A binder at this site on a Photobacterium heat-shock protein has to cover nonpolar side chains displayed on β-strands while accommodating the charged, mostly acidic residues around them. A series of nanobody variants was ranked against this surface. Every structure and every effect on binding described here was computed, not measured.

Target sequence: MKKNKFCILAMLALPLTGCFSNQHLLSESDQYVGEWVLEGGISIPGITKRQPGMIIEEDLGVAGFTGCNLFKGKVNLDDSAVNFTLPIMTHKMCLPEIVEQEQNIMNVLRHATNIEVVNETLVVDSGDRFLIFEKANKHI

Starting nanobody: QLQLVESGGGLVQAGGSMRLSCAASGSIANDLMGWHRQAPGKQRELVAAIFLKFTEYDDSVKGRFTISRDNTKNTVYLQMNSLKVEDTAVYYCARIAVGRGGPTYWGQGTQVTVSS

This is the structural model for those sequences.
């Protein structure tokens, strides 16, 4: 009997078995962990190969790219509440439409009130605006 | 290919209301759908978007326009209230490209003219 195999099968009968490999380390926040690429994001061809997006780590650290600047911080996901704290950001100057994208990304993240994952799509919602991200490593 | 057909445009007096419809040839339940508009001499701009339960509006229409969707009819709507002359434009329905889902698909547009 291995931990990895029984956590999923035992969730209905023996939810406390912890038999899945790393299954008892999984939490409600694990669905948010990964590399997320911003849908509809603008990148500058020939200047950077990085697409706008963010990485949410297992410790809920956040590192991301706006299309212009890098940002870093944390996300708090306690009790279905979401709160991004993104105090670290580089200060490059970029084309106006990339700056507008950056402002929208940072405004939505910093004012986020809801976050949801549906079919490997991450939605971050601030009430008035939302961002859609796709999970990056599914199809590589 | 997904096809989008807009209807409901026309002439309306300032302060009036109008509802646009966008009939899709297939399911749009899990798609990012939007209404864009293009006034003469201007670039096409996003007016409203809907994805799942989430909606977004351009600041110039917030509080006056409402995007909605009926997935059983594969139809997206734009309810436009308190119309202003500056809302005059060709309105386009779009399935906006998301990830590897292919290109953005556009309708042919419907004219909305708001008279003073």
């Amino acid at each position: 009997m291995k931990k990895n195999k029984f956590c999923i099968l035992a969730m209905l009968a023996l939810p406390l078995t912890g038999c899945f490999s790393n299954q008892h380390l999984l939490s409600e926040s694990d669905q948010y962990v990964g590399e997320w690429v911003l849908e509809g994001g603008i990148s500058i061809p020939g200047i950077t190969k990085r697409q706008p997006g963010m990485i949410i780590e297992e410790d809920l650290g956040v590192a991301g790219f706006t299309g212009c600047n890098l940002f870093k911080g944390k996300v708090n996901l306690d009790d279905s509440a979401v709160n991004f704290t993104l105090p670290i950001m580089t200060h490059k100057m970029c084309l106006p439409e990339i700056v507008e994208q950056e402002q929208n990304i940072m405004n939505v993240l910093r004012h986020a009130t809801n976050i949801e994952v549906v079919n490997e799509t991450l939605v971050v919602d601030s009430g008035d605006r939302f961002l859609i991200f796709e999970k990056a490593n599914k199809h590589i | 290919q997904l096809q989008l057909v807009e209807s409901g445009g026309g002439l309306v007096q300032a302060g009036g209301s109008m509802r646009l419809s966008c009939a899709a040839s297939g399911s749009i339940a899990n798609d990012l759908m939007g209404w864009h508009r293009q006034a003469p001499g201007k670039q096409r701009e996003l007016v409203a978007a809907i994805f799942l339960k989430f909606t977004e509006y351009d600041d110039s229409v917030k509080g006056r326009f409402t995007i909605s969707r009926d997935n059983t009819k594969n139809t997206v709507y734009l309810q436009m209230n308190s119309l202003k002359v500056e809302d005059t434009a060709v309105y386009y329905c779009a399935r906006i490209a998301v990830g590897r889902g292919g290109p953005t698909y556009w309708g042919q547009g419907t004219q909305v003219t708001v008279s003073s």

Numbering runs sequentially along each chain, without an antibody scheme. In the starting model, binder L32 in CDR1 and F51 and F54 in CDR2 gathered around target F130, while CDR3 reached target E39. Each step was made on the best design so far, called the template.

In step 1, predicted affinity for the target improved after F54→Y + V98→I. Binder Y54 kept the ring contacts with target V123, D125 and F130 and added a hydrogen bond to target E116, which lost its salt bridge to binder K53. Binder I98 lay against target E39, as valine had. Tyrosine plausibly suited this partly polar edge, but neither replacement was tested alone. Both were carried forward.

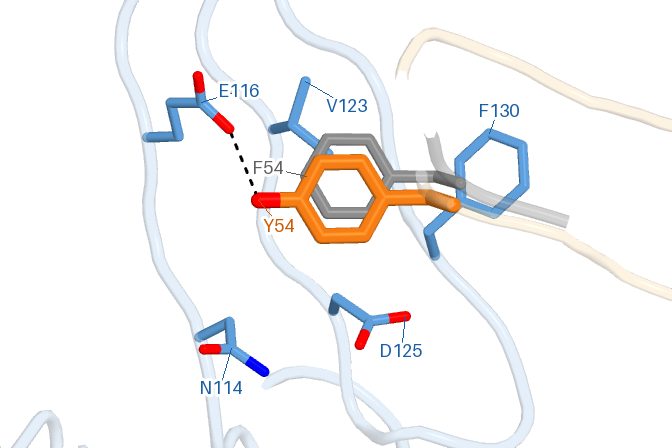
F54→Y, with the old side chain gray, the new one orange, and target N114, E116, V123, D125 and F130 blue. The close-ups each come from a single predicted structure, whose polar contacts are dashed; a bond that most other predictions lack is treated as absent in the text.

In step 2, L32→K was predicted to make the binder more potent than the template. Both side chains rested on target F130 and I132, so the contacts did not explain the gain. Lysine may have offered its methylene groups to these residues while bringing positive charge to an acidic neighbourhood. K32 joined the template.

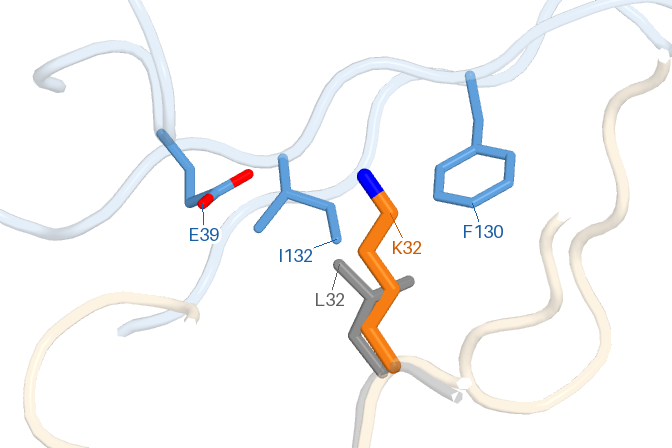
L32→K beside target E39, F130 and I132.

With G99→P swapped in at step 3, the nanobody ended up a weaker predicted binder. In the template, this CDR3 glycine only grazed target E39 and E134, whereas proline settled against E134. The added contact did not account for the loss, and glycine stayed.

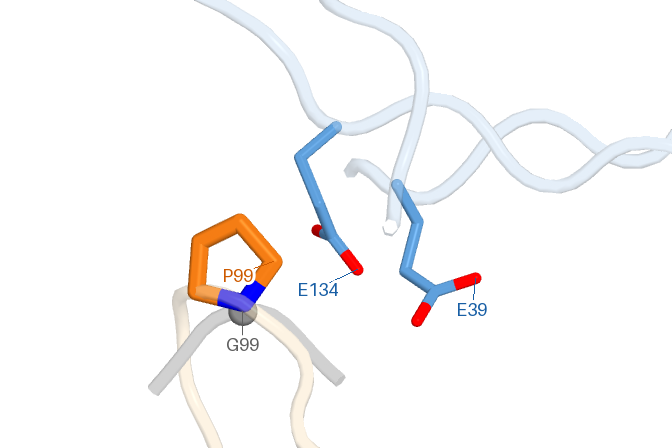
G99→P beside target E39 and E134.

With F51→L + Y54→V in step 4, binding was expected to fall far below that of the template. Binder F51 had covered target T121, V123, F130 and I132, and Y54 had hydrogen-bonded to target N114 and E116. The variant could not be placed reliably on the target. Removing both rings probably stripped the centre of the interface, though their shares could not be separated.

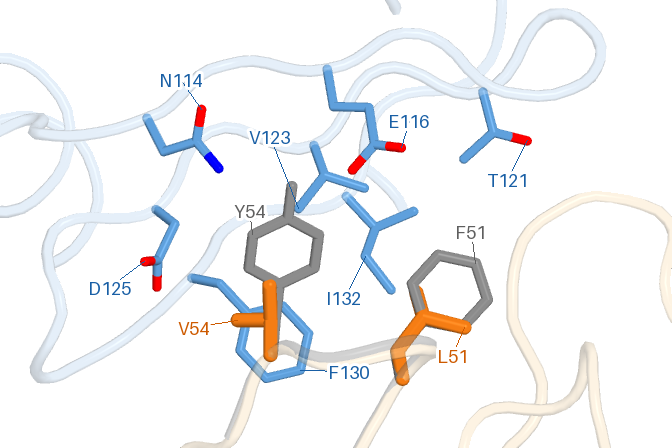
F51→L + Y54→V laid onto the template's pose, with target N114, E116, T121, V123, D125, F130 and I132.

For L52→D + T55→V in step 5, modelled binding was lower. Aspartate kept leucine's contact with target V118 but put a negative charge near target E116. Binder position 55 remained marginal, and binder K53 regained its salt bridge to E116. Charge repulsion was a plausible cause, although the pair did not isolate it.

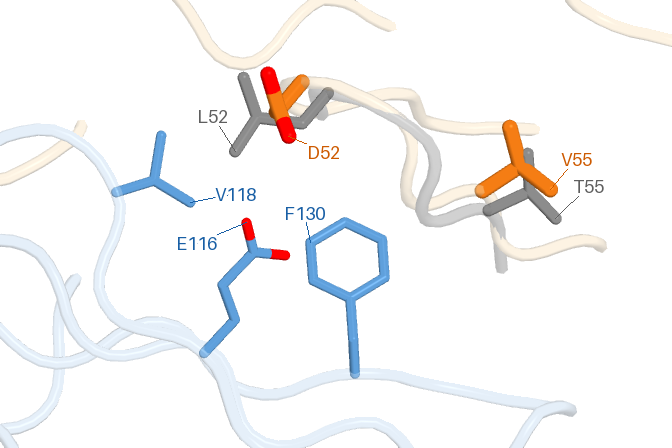
L52→D + T55→V with target E116, V118 and F130.

In step 6, the binder bearing F51→I was predicted to underperform the template by a wide margin. No dependable bound arrangement emerged, even with binder Y54 intact. Hydrophobicity alone was apparently insufficient: a shorter, branched side chain probably could not span target T121, V123, F130 and I132 as the flat ring had.

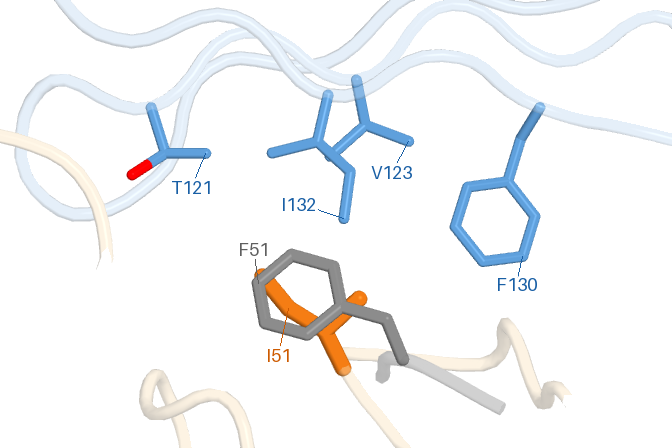
F51→I with target T121, V123, F130 and I132.

Computed affinity after E56→N, in step 7, was reduced. Binder E56 had leaned on target R129 and F130 and hydrogen-bonded to the F130 backbone. Asparagine still touched F130 but lost the bond and the R129 contact, which likely explained the drop.

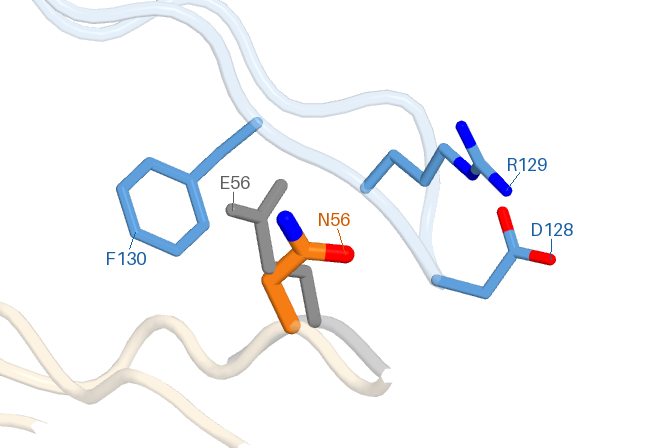
E56→N near target D128, R129 and F130.

In step 8, A49→S rendered the binder less potent than the template in the prediction. Both residues merely brushed target F130, so the contacts offered no explanation.

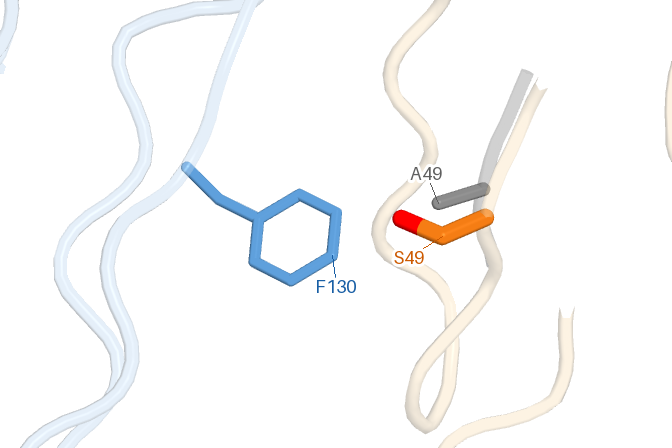
A49→S beside target F130.

Swapping in A49→Y at step 9 gave a far weaker predicted binder. Where alanine had hardly reached the target, tyrosine pressed against F130 and I132, and the nanobody shifted. Binder K32 lost both of those target residues and binder F51 lost F130. New contacts from binder N30 to target V118 and from binder I98 to target T121 did not compensate. The large ring seemed to crowd out its neighbours.

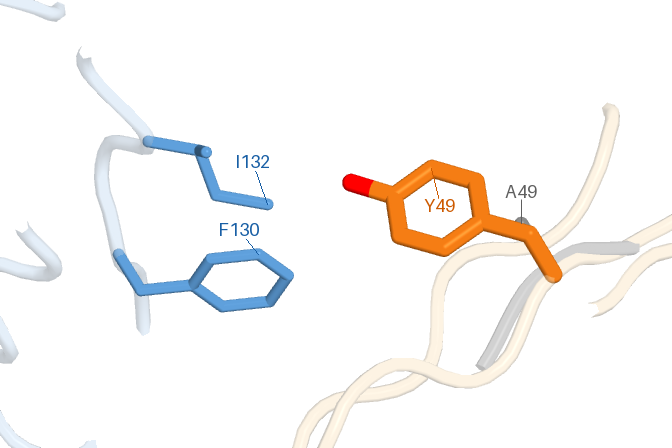
A49→Y with target F130 and I132, the old binder laid onto the new pose.

With I98→L in step 10, binding was expected to stay level with the template. Leucine kept the contact with target E39 and also reached target I132, suggesting that either aliphatic shape fitted. The template retained I98.

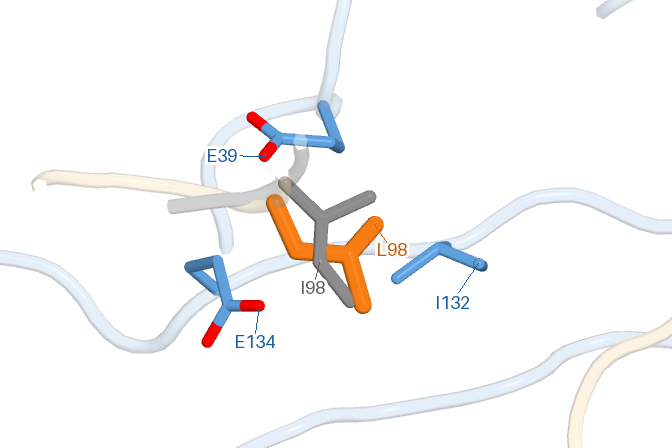
I98→L with target E39, I132 and E134.

For I96→K in step 11, predicted binding was higher. Isoleucine had made no consistent contact with the target, whereas lysine lay against target E39. Further along CDR3, I98 gained target I132 and the G99 backbone hydrogen-bonded to target E134. A positive side chain may have helped seat the loop among these carboxylates, although no salt bridge was seen. K96 was carried forward.

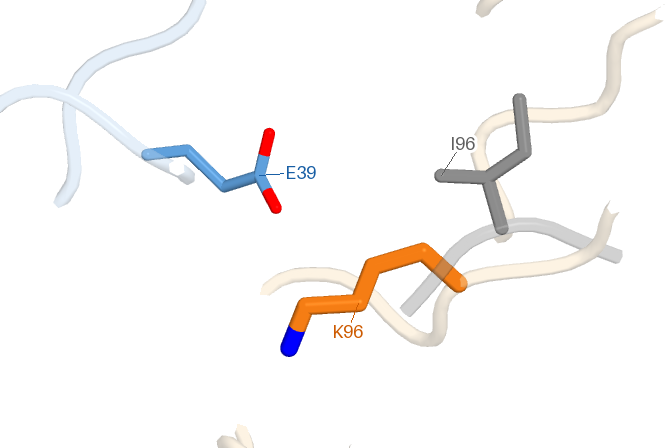
I96→K beside target E39.

In step 12, the binder bearing T55→A + G99→P was computed to perform like the template. Alanine, like threonine, only skimmed target D128 and F130. Proline, which has no backbone NH, touched target E134 without glycine's hydrogen bond, and the backbone of binder R100 bonded to E134 instead. Binder I98 lost target I132. Neither replacement was kept.

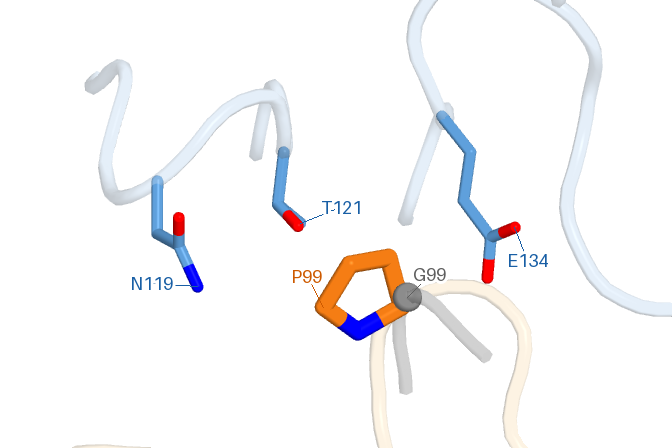
G99→P, from the paired replacement, with target N119, T121 and E134.

Predicted affinity after G99→P alone, in step 13, was essentially unchanged. Proline again traded the hydrogen bond to target E134 for simple contact and was not adopted. The same replacement had been unfavourable before K96 was present, so its cost appeared to depend on the rest of the loop.

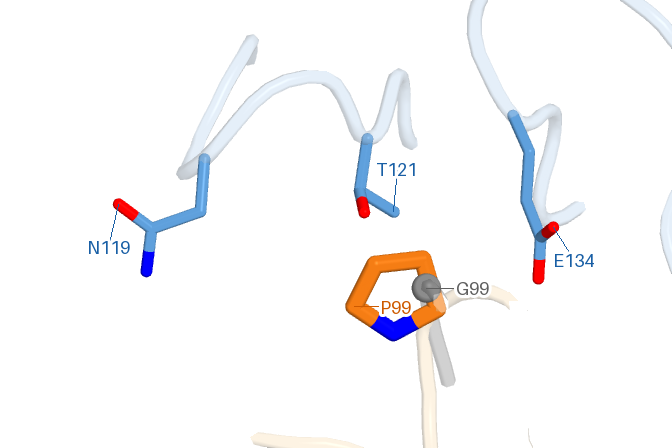
G99→P alone, with target N119, T121 and E134.

In step 14, F51→M + I98→F was predicted to leave the binder far less potent than the template. Methionine held target F130 and I132 but gave up T121 and V123. Binder F98 met target N119 and T121, leaving E39 and I132. Binder E56 lost its contact with target R129 and its bond to the F130 backbone, while binder Y54 gained contact with target N114. Loss of the F51 ring would fit step 6, but F98 may have contributed.

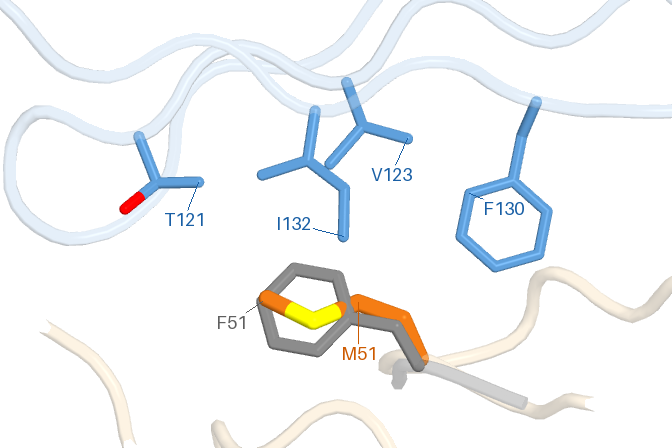
F51→M with target T121, V123, F130 and I132.

For K53→T in step 15, modelled binding was steady. Lysine had been only at the fringe of target N114 and E116, and threonine made no lasting contact, so there was probably little to lose. K53 remained.

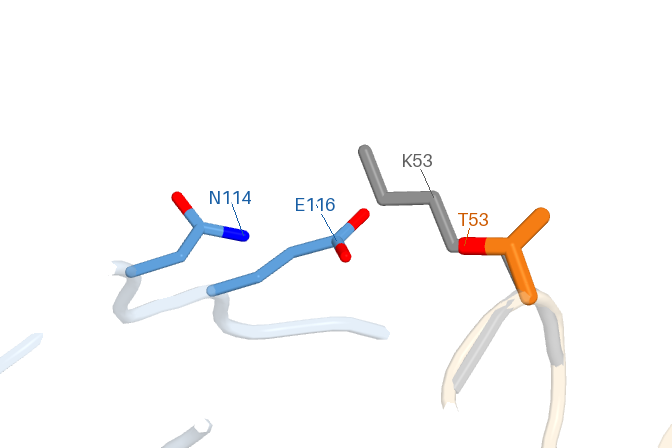
K53→T near target N114 and E116.

In step 16, the binder bearing I98→H underperformed the template in predicted binding. Histidine maintained none of isoleucine's contacts with target E39, T121 and I132. Binder G99 lost its bond to target E134, and binder K62 came near the like charge of target R129. The more polar ring seemed a poor substitute for an aliphatic group in holding CDR3 down.

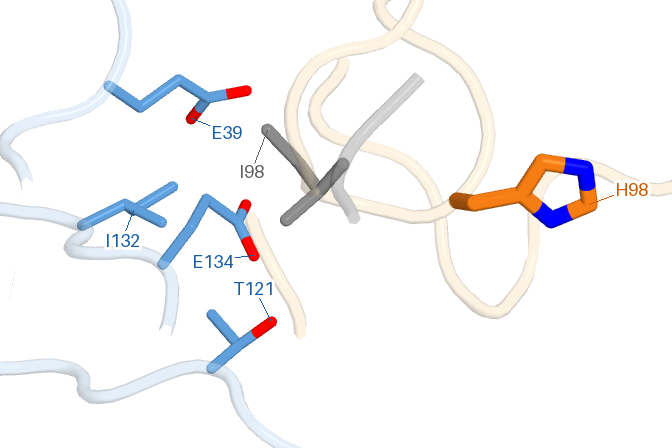
I98→H with target E39, T121, I132 and E134.

Expected affinity after E56→S, in step 17, was about the same, and E56 stayed. Serine preserved the contacts with target R129 and F130 and the hydrogen bond to the F130 backbone. Set beside the asparagine result, this suggested that those interactions mattered more than the negative charge.

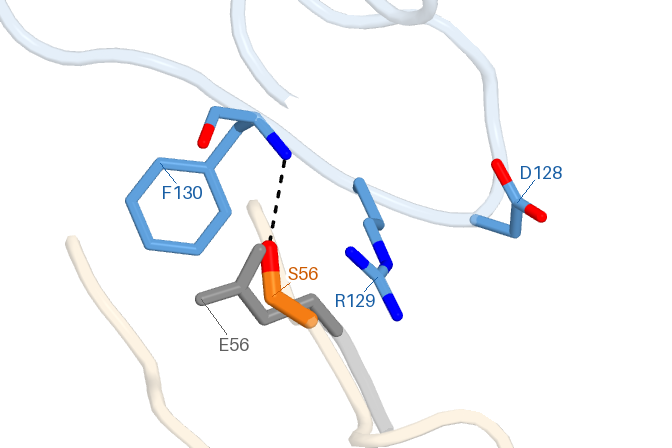
E56→S near target D128, R129 and F130.

The best design overall was the template from step 11, carrying L32→K + F54→Y + I96→K + V98→I. Its predicted binding was far better than that of the start, and its interface was modelled with confidence.

Final nanobody: QLQLVESGGGLVQAGGSMRLSCAASGSIANDKMGWHRQAPGKQRELVAAIFLKYTEYDDSVKGRFTISRDNTKNTVYLQMNSLKVEDTAVYYCARKAIGRGGPTYWGQGTQVTVSS

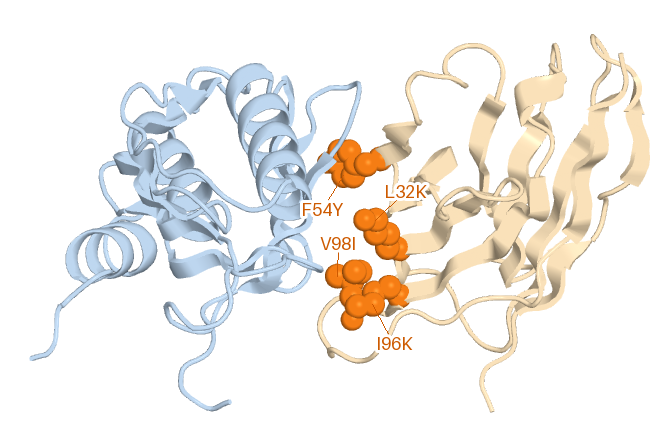
The final complex, with the target pale blue, the binder pale orange and the side chains that differ from the start as orange spheres.

The predictions favored an aromatic centre in the binder's CDR2: F51 across target T121, V123, F130 and I132, and Y54 beside it, hydrogen-bonded to target N114 and E116. Binder position 56 needed a side chain able to bond to the target F130 backbone, with glutamate or serine serving. Lysine was preferred at binder 32, over target F130 and I132, and at 96, beside target E39, while 98 suited isoleucine or leucine. Binder L52 on target V118 and a salt bridge from binder K62 to target D128 completed the rim. Binder position 53 tolerated threonine, and 99 tolerated proline once K96 was present.

On the binder, the predictions argued most strongly against giving up the F51 ring or putting a bulky residue at 49, where even serine was unfavourable. They also disfavored asparagine at 56, histidine at 98 and, less certainly, an acidic residue at 52 near target E116.